# Reshaping a nanobody against a cyanobacterial putative restriction endonuclease domain-containing protein

The surface this nanobody covered was mostly loops, with a few strand residues among them, and it offered nonpolar side chains and accessible backbone groups. It belonged to a putative restriction endonuclease domain-containing protein from Cyanobacteriota. All structures and binding changes described here were computational predictions, not observations.

Target sequence: MACPWAAVAPACALATSLSGARPKTAMSNSSINQGRILRNLMRLMDVTCGHSLYEVLPRGVQMWLPEQERGVYPDLIVVAGAPLLHDGQADRVLNPCVLFEILSDPTPSYSPEAAALPERGGLFRQCRAIPYLQAYVFVHQTEARVEQFYRADAEHLWGMTAQTGLDSVVELAITNARLPMMDIYAQVDSSLLV

Starting nanobody: QVQLQESGGGLVQAGGSLRLSCAASGSTFRIFFTGWYRQAPGKEREQVAGIYIGDYIKYADSVKGRFTISRDNDTVYLQMNSLKPEDTAVYYCAAVVIDFDNFGKLFGYWGQGTQVTVSS

The two are predicted to dock like this:
Amino acid sequence: MACPWAAVAPACALATSLSGARPKTAMSNSSINQGRILRNLMRLMDVTCGHSLYEVLPRGVQMWLPEQERGVYPDLIVVAGAPLLHDGQADRVLNPCVLFEILSDPTPSYSPEAAALPERGGLFRQCRAIPYLQAYVFVHQTEARVEQFYRADAEHLWGMTAQTGLDSVVELAITNARLPMMDIYAQVDSSLLV
Amino acid sequence: QVQLQESGGGLVQAGGSLRLSCAASGSTFRIFFTGWYRQAPGKEREQVAGIYIGDYIKYADSVKGRFTISRDNDTVYLQMNSLKPEDTAVYYCAAVVIDFDNFGKLFGYWGQGTQVTVSS
């Protein structure tokens, strides 16, 4: 698995055990909150984008990085129209238009996989080569914060917006979609939010 | 804002042909994706054919080899040959566009639909 932000769970769990930390911290409430955020995002994107024109693909589907010739697993892929497949591979999508990444609970710097926030920035840079991609959205799970990087022109410029707090609204760079922060974070354990 | 106008639907006997057209007009835009969808009574709307950026084309298995999608500027066509009664549906044009008058945001639009009826 070459994806720095997908499918790394066993290594993180093992590293926590090897450091003498409490067993099962990798299965903490933050893992549950990541799942809740993903569920909320899937529902919001289906409602907001009109799913018959857009398709929302959850974790477990790869997107293809053409310059790196490898697949990666984002948390959520939104496709306009139908998925285009790399070499007919049913699990490799060529045409994401929006990507969501729910940032892992910051694992202490005991594991390179868990401390890959700069690498997630590096992955975003690699994804900018995908001609279909219009927005890359980071959703924090330890505070109510969403950062959207969006394509400001056809080739090179990317802009950035950020929303903080449950009373804010994310305005996606696609389909004039508005995602209230309180809906993104619905049922998320508030003791883990700032 | 962009408007999509379909034309070319109608009644045809099985084995016949029809050509649907979808003209896009309105604000300054670039086509990101355009396609044809259909919905038969009691069934969900399905994509029949699509053209994506880079001129990649995809067809539903049920129409491959019989239908051809093409584009000339801002008009998208669907040539439908060897029509079967199962092809009877309302056909919709759809597009996702980059709207340069609105900071390059993507917007999705649907046409009003045109009826295609294939009699046996």

Numbering runs sequentially along each chain, without an antibody scheme. At the start, Phe32 in the binder's first recognition loop (CDR1) lay against target Ala80, Cys97, Tyr132 and Gln134. CDR2 covered target Gly81 to Leu84, while CDR3 followed target Ala173 to Asn176 and also reached Leu53.

Each trial made three swaps in the parent sequence, the best binder so far, so no swap was tested alone.

## Trial 1: Tyr52Asn, Phe107Pro, Gly108Glu

Predicted affinity fell sharply with these CDR2 and CDR3 swaps. Binder Tyr52 had touched target Gly81, Ala82 and Leu84 and hydrogen-bonded to the Ala82 backbone, while Phe107 had met target Asn176. No reliable pose emerged, but losing two rings and adding a charge near target Leu53 plausibly hurt.

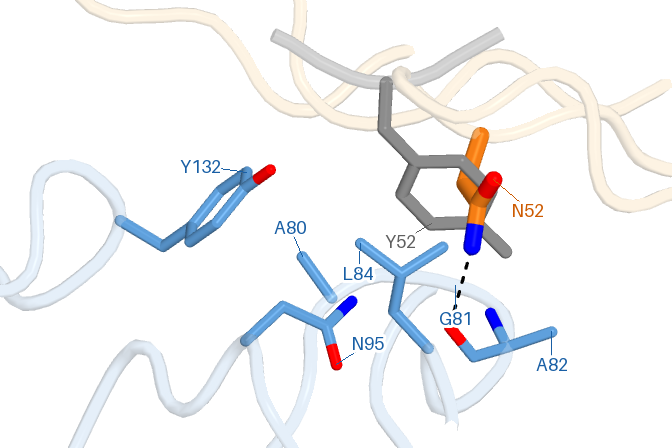
Tyr52Asn (old side chain gray, new orange) with target Gly81, Ala82 and Leu84 (blue). Throughout, dashed lines are the polar contacts of just the one model drawn; the discussion ignores those that don't recur across predictions.

## Trial 2: Ile53Val, Tyr56Lys, Ala94Gly

This variant came out ahead in the prediction and became the parent sequence. In CDR2, Val53 stayed against target Tyr132 without the earlier backbone hydrogen bond, and Lys56 preserved contact with target Leu84, presumably through its hydrocarbon stem. In CDR3, Gly94 only grazed target Leu53, and Val96 lost its packing there. These contacts did not explain the gain.

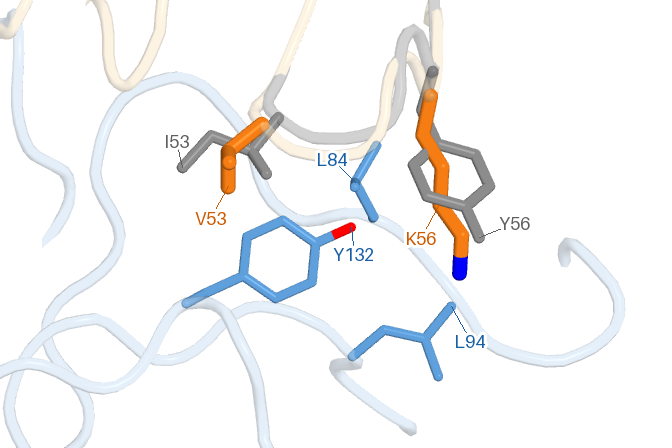
Tyr56Lys and Ile53Val with target Leu84, Leu94 and Tyr132.

## Trial 3: Arg30Lys, Phe32Leu, Tyr52Asn

These CDR1 and CDR2 swaps underperformed badly in silico. Binder Arg30 had only brushed target Ala154, whereas Phe32 and Tyr52 were well engaged. Losing their broad aromatic faces seemed the likelier cause, though the complex was too uncertain to inspect.

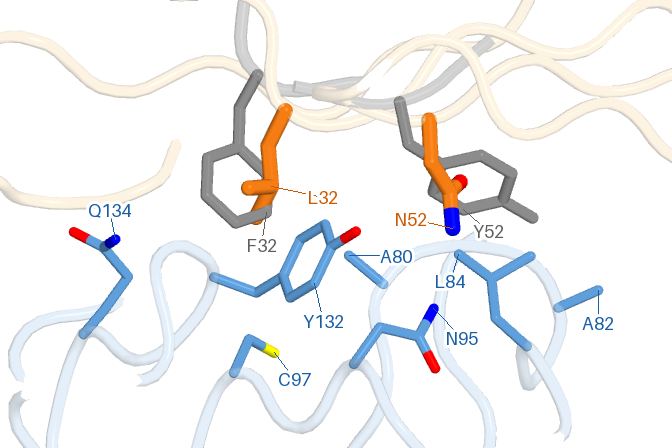
Tyr52Asn and Phe32Leu with target Ala82, Cys97 and Tyr132.

## Trial 4: Arg30Phe, Tyr52Ile, Leu106Asn

With a swap in each CDR, predicted affinity decreased steeply, and the binder could not be placed confidently. Its Leu106 had rested on target Gln134 and Ile174, a site that polar asparagine may have suited poorly. Isoleucine at binder position 52 also lacked tyrosine's hydrogen-bonding hydroxyl.

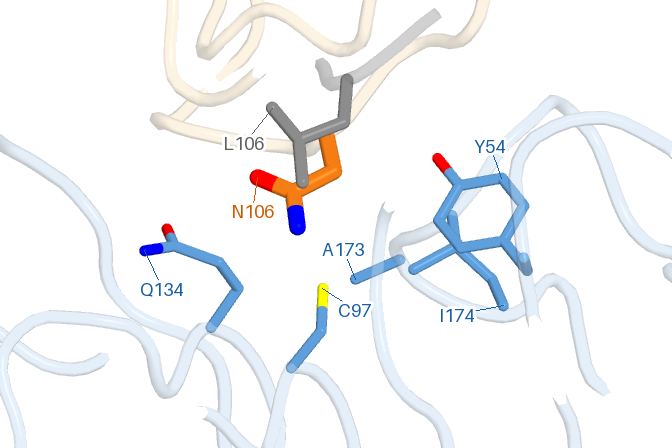
Leu106Asn with target Gln134, Ala173 and Ile174.

## Trial 5: Tyr52Trp, Val96Phe, Tyr109Phe

This aromatic set was inferior by the score. Binder Trp52 reached more of the target but hydrogen-bonded to its Ala80 backbone instead of Ala82. In CDR3, Phe96 added packing against target Leu53, and position 109 stayed peripheral. Binder Phe32 lost target Gln134, suggesting that the extra bulk disturbed the fit.

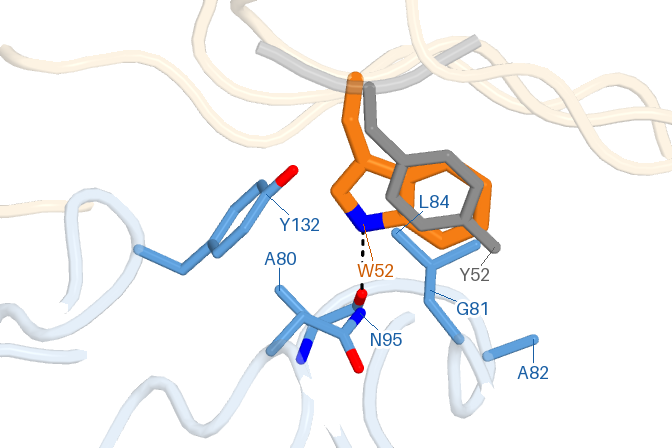
Tyr52Trp with target Ala80, Ala82, Leu84 and Tyr132.

## Trial 6: Arg30Asn, Phe32Trp, Gly108Tyr

The variant came out far behind in the prediction and adopted another pose. Binder Trp32 moved to target Leu53, Tyr54 and Ile174, Tyr108 hydrogen-bonded to target Gln134, and Asn30 found no lasting partner. The larger rings may not have fitted the original arrangement.

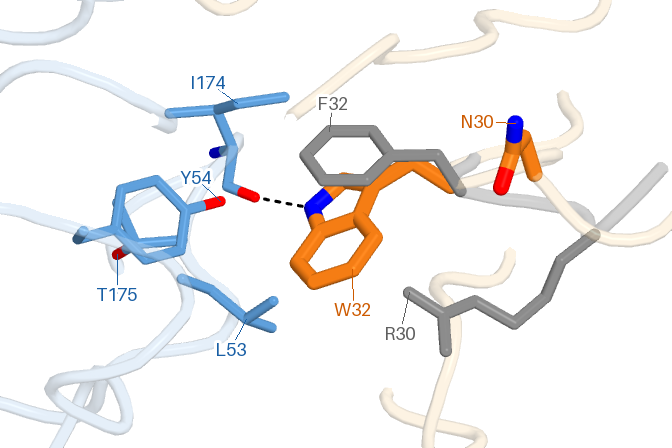
Overlay of Phe32Trp and Arg30Asn with target Leu53, Tyr54 and Ile174.

## Trial 7: Tyr52Asn, Lys56Tyr, Lys105Arg

A large fall in predicted affinity followed. Binder Asn52 kept the hydrogen bond to target Ala82 but no longer covered Gly81. Tyr56 met target Leu84, and Arg105 met target Ala173. Elsewhere, binder Lys58 lost target Pro83 and Leu84, and Phe32 lost target Gln134. Keeping the bond from position 52 was apparently not enough.

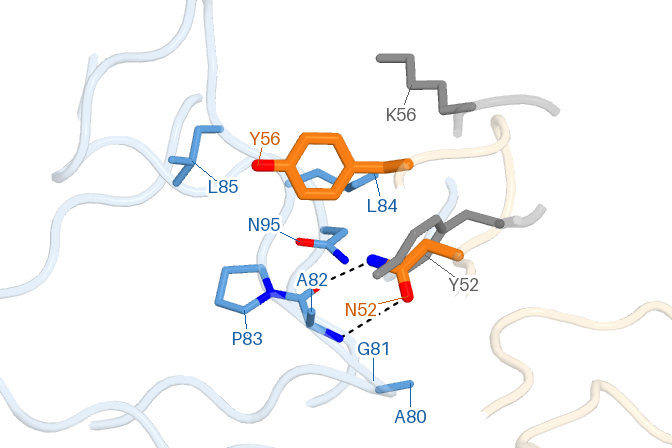
Tyr52Asn and Lys56Tyr with target Gly81, Ala82 and Leu84.

## Trial 8: Phe33Tyr, Thr34Met, Gly108Ala

Predicted affinity rose, and all three swaps entered the parent sequence. In CDR1, Tyr33 lay on target Gly81 as phenylalanine had, while position 34 still made no persistent target contact. In CDR3, Ala108 settled against target Leu53, which glycine had only skimmed, and Val96 regained that same partner. A methyl group filling a small nonpolar gap was a plausible reason, although the CDR1 swaps may have contributed.

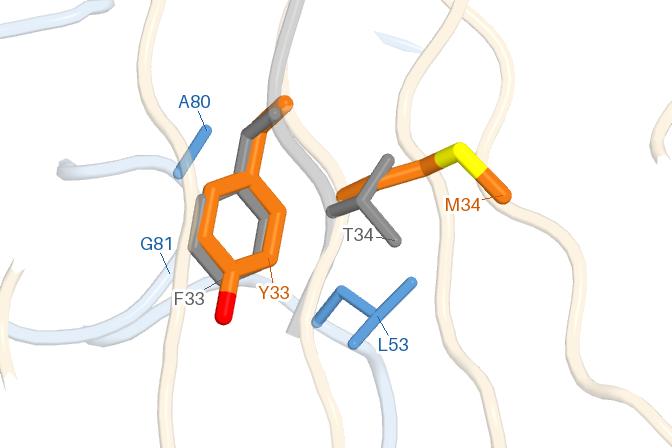
Phe33Tyr and Thr34Met with target Leu53, Ala80 and Gly81.

## Trial 9: Phe32Leu, Tyr33Ala, Tyr52Asn

Against the new parent sequence, this design was far inferior by the score and gave no dependable pose. All three swaps removed rings that had faced the target's Ala80 to Leu84 stretch, probably leaving too little surface to cover it.

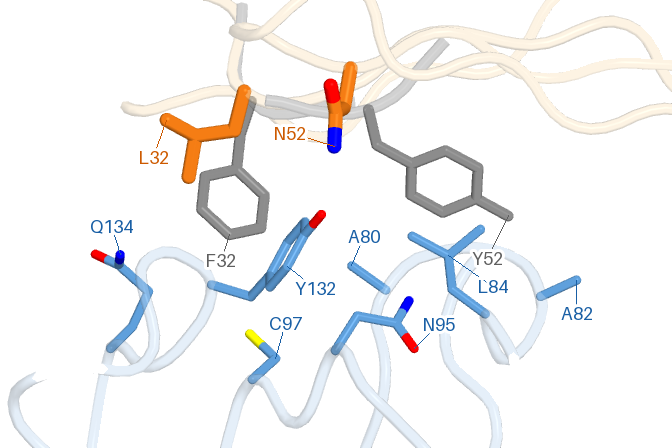
Overlay of Tyr52Asn and Phe32Leu with target Ala80, Leu84 and Tyr132.

## Trial 10: Tyr33Glu, Tyr52Arg, Leu106Phe

In silico, the combination underperformed heavily, and its placement was unresolved. Charged residues replaced the tyrosines beside target Gly81 and Leu84, where shedding their water would probably be costly. The effect of the new CDR3 ring could not be separated.

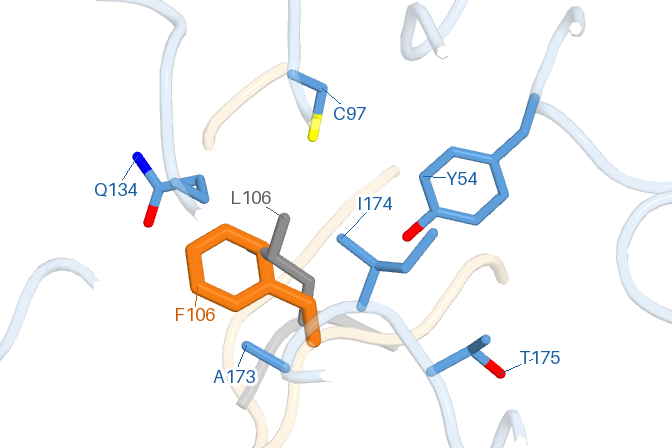
Overlay of Leu106Phe with target Gln134, Ile174 and Thr175.

## Trial 11: Phe32Leu, Leu106Ile, Tyr109Trp

Predicted affinity decreased with these CDR1 and CDR3 swaps. Binder Ile106 retained leucine's backbone hydrogen bonds to target Ala173 and Thr175, and Trp109 remained at the margin. Leu32, however, kept only target Gln134, giving up Ala80, Cys97 and Tyr132, which pointed to the missing ring.

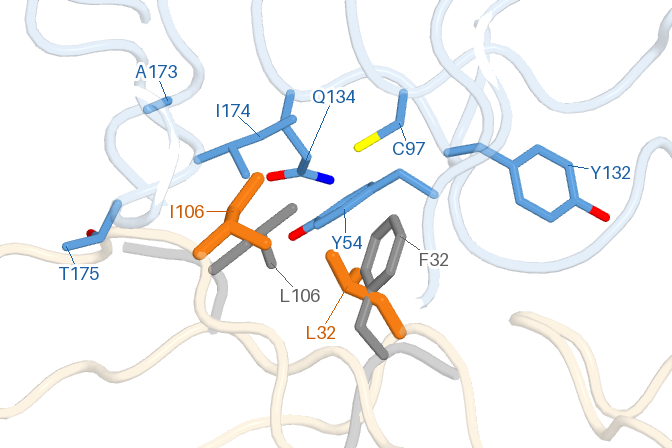
Leu106Ile and Phe32Leu with target Cys97, Gln134 and Ile174.

## Trial 12: Lys56Leu, Lys105Trp, Leu106Phe

This more hydrophobic design came out behind in the prediction. Binder Leu56 gained packing with target Leu84, while Trp105 traded lysine's salt bridge to target Glu171 for broader packing. Phe106 reached target Cys97 as binder Phe32 lost both that residue and Gln134, so the two rings may have competed for space.

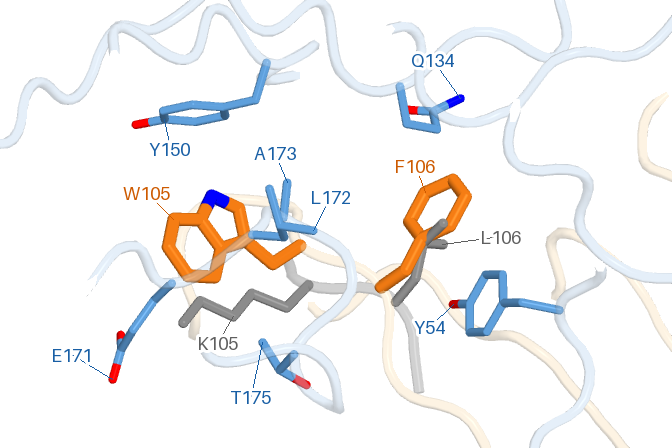
Leu106Phe and Lys105Trp with target Gln134, Tyr150 and Glu171.

## Trial 13: Tyr33Met, Lys105Tyr, Leu106Trp

Here predicted affinity fell a long way. Binder Met33 touched target Leu53 in place of Gly81, Tyr105 could not form the salt bridge, and Trp106 gained a hydrogen bond to target Gln134 but lost the backbone bond to Thr175. Binder Phe32 again lost target Cys97 and Gln134, consistent with crowding.

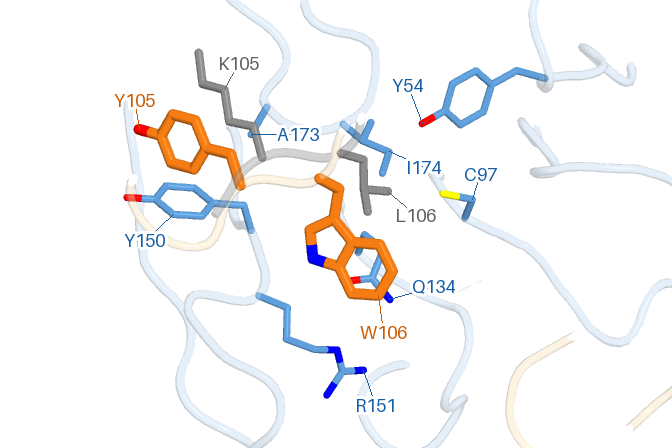
Leu106Trp and Lys105Tyr with target Gln134, Tyr150 and Ala173.

## Trial 14: Phe32Trp, Tyr52Leu, Ala95Leu

By the score, the result was much inferior. Binder Trp32 held target Tyr132 and Gln134 but not Ala80 or Cys97. Leu52 kept target Leu84 without the Ala82 hydrogen bond, and position 95 in CDR3 stayed marginal. Hydrophobicity seemed no substitute for shape and a well-placed hydroxyl.

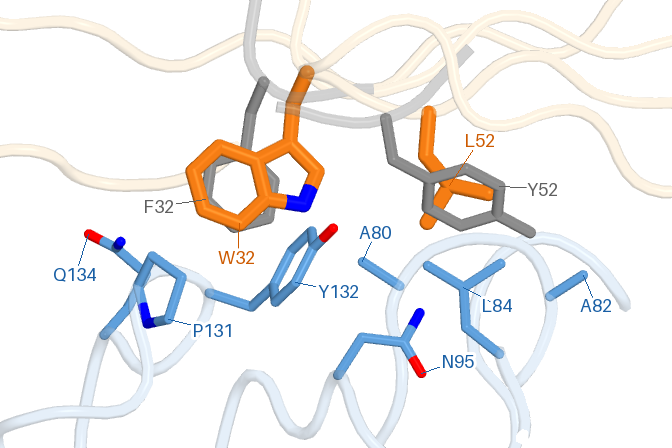
Phe32Trp and Tyr52Leu with target Leu84, Tyr132 and Gln134.

## Trial 15: Lys58Leu, Ala108Val, Tyr109Ile

These swaps underperformed by a wide margin in silico. In CDR2, Leu58 still met target Leu84 but could not replace lysine's hydrogen bond to the Pro83 backbone. Val108 spread onto target Tyr54 and Thr175, while Ile109 hardly engaged. CDR1 picked up target Pro4 and Ala6 as its Phe32 lost target Cys97. The added contacts apparently did not offset the losses.

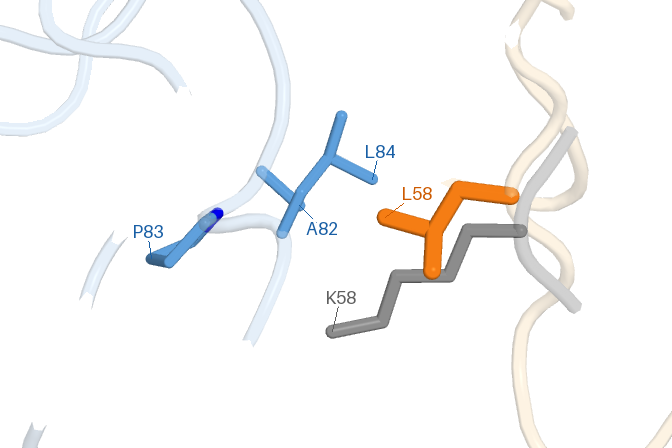
Lys58Leu with target Ala82, Pro83 and Leu84.

## Trial 16: Phe32Ala, Phe107Leu, Ala108Asp

The prediction put this variant far behind, in a different pose. Binder Ala32 merely grazed target Ile174, position 107 left target Thr175 and Asn176, and position 108 left target Leu53. Removing two rings and placing a carboxylate beside leucine likely undermined the original fit.

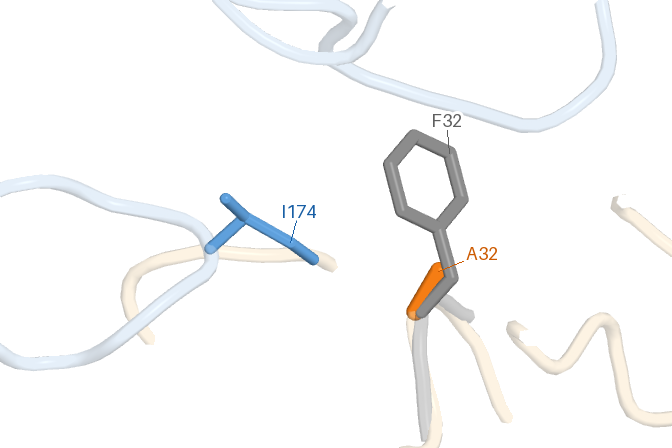
Overlay of Phe32Ala with target Ile174.

## Trial 17: Phe32Leu, Tyr52Asn, Lys105Arg

Predicted affinity decreased greatly, with no trustworthy pose. Arginine preserved the positive charge that had paired with target Glu171, so suspicion fell mainly on the rings removed from CDR1 and CDR2.

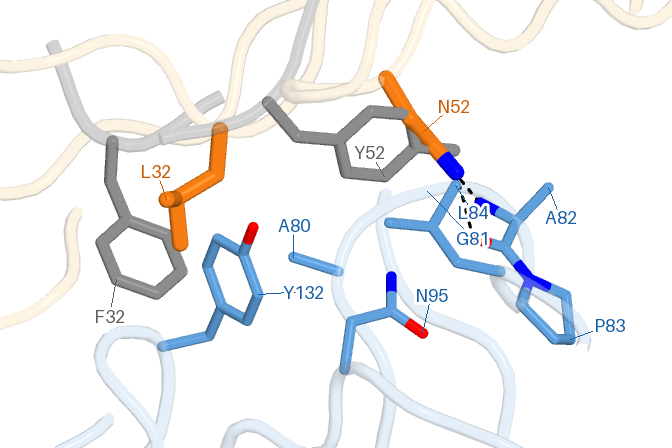
Tyr52Asn and Phe32Leu with target Ala80, Ala82 and Tyr132.

## The resulting design

The best design came from trial 8 and carried Phe33Tyr, Thr34Met, Ile53Val, Tyr56Lys, Ala94Gly and Gly108Ala. It far outperformed the starting nanobody in silico, with moderate confidence in the modelled interface.

Final sequence: QVQLQESGGGLVQAGGSLRLSCAASGSTFRIFYMGWYRQAPGKEREQVAGIYVGDKIKYADSVKGRFTISRDNDTVYLQMNSLKPEDTAVYYCGAVVIDFDNFGKLFAYWGQGTQVTVSS

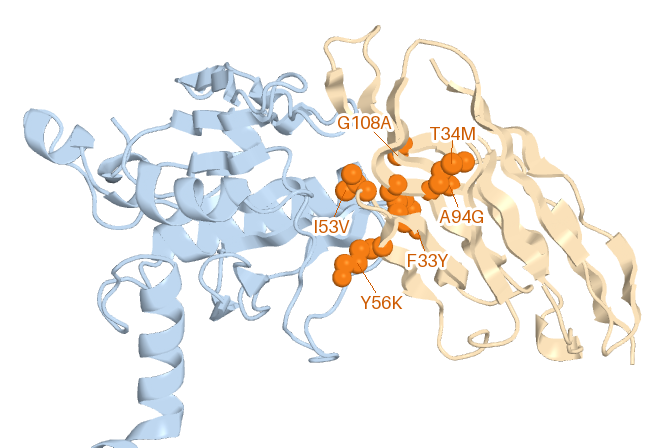
The final complex, with the target pale blue, the binder pale orange and the swapped side chains as orange spheres.

## What this target wanted

The predictions favored phenylalanine at binder position 32, spanning target Ala80, Cys97, Tyr132 and Gln134. Every losing variant with an interpretable pose gave up part of that contact. They also favored Tyr52 and Lys58, bonding to the target backbone at Ala82 and Pro83, with Tyr33 over target Gly81.

In CDR3, they favored Lys105 opposite target Glu171, Leu106 pairing its backbone with target Ala173 and Thr175, Phe107 against target Asn176, and a small nonpolar residue at 108 beside target Leu53.

They disfavored combinations that replaced binder Phe32 or Tyr52, put a ring at 106, or placed an acid at 33 or 108. These preferences were inferred from grouped swaps, but added bulk repeatedly fared worse when it came at the expense of existing contacts.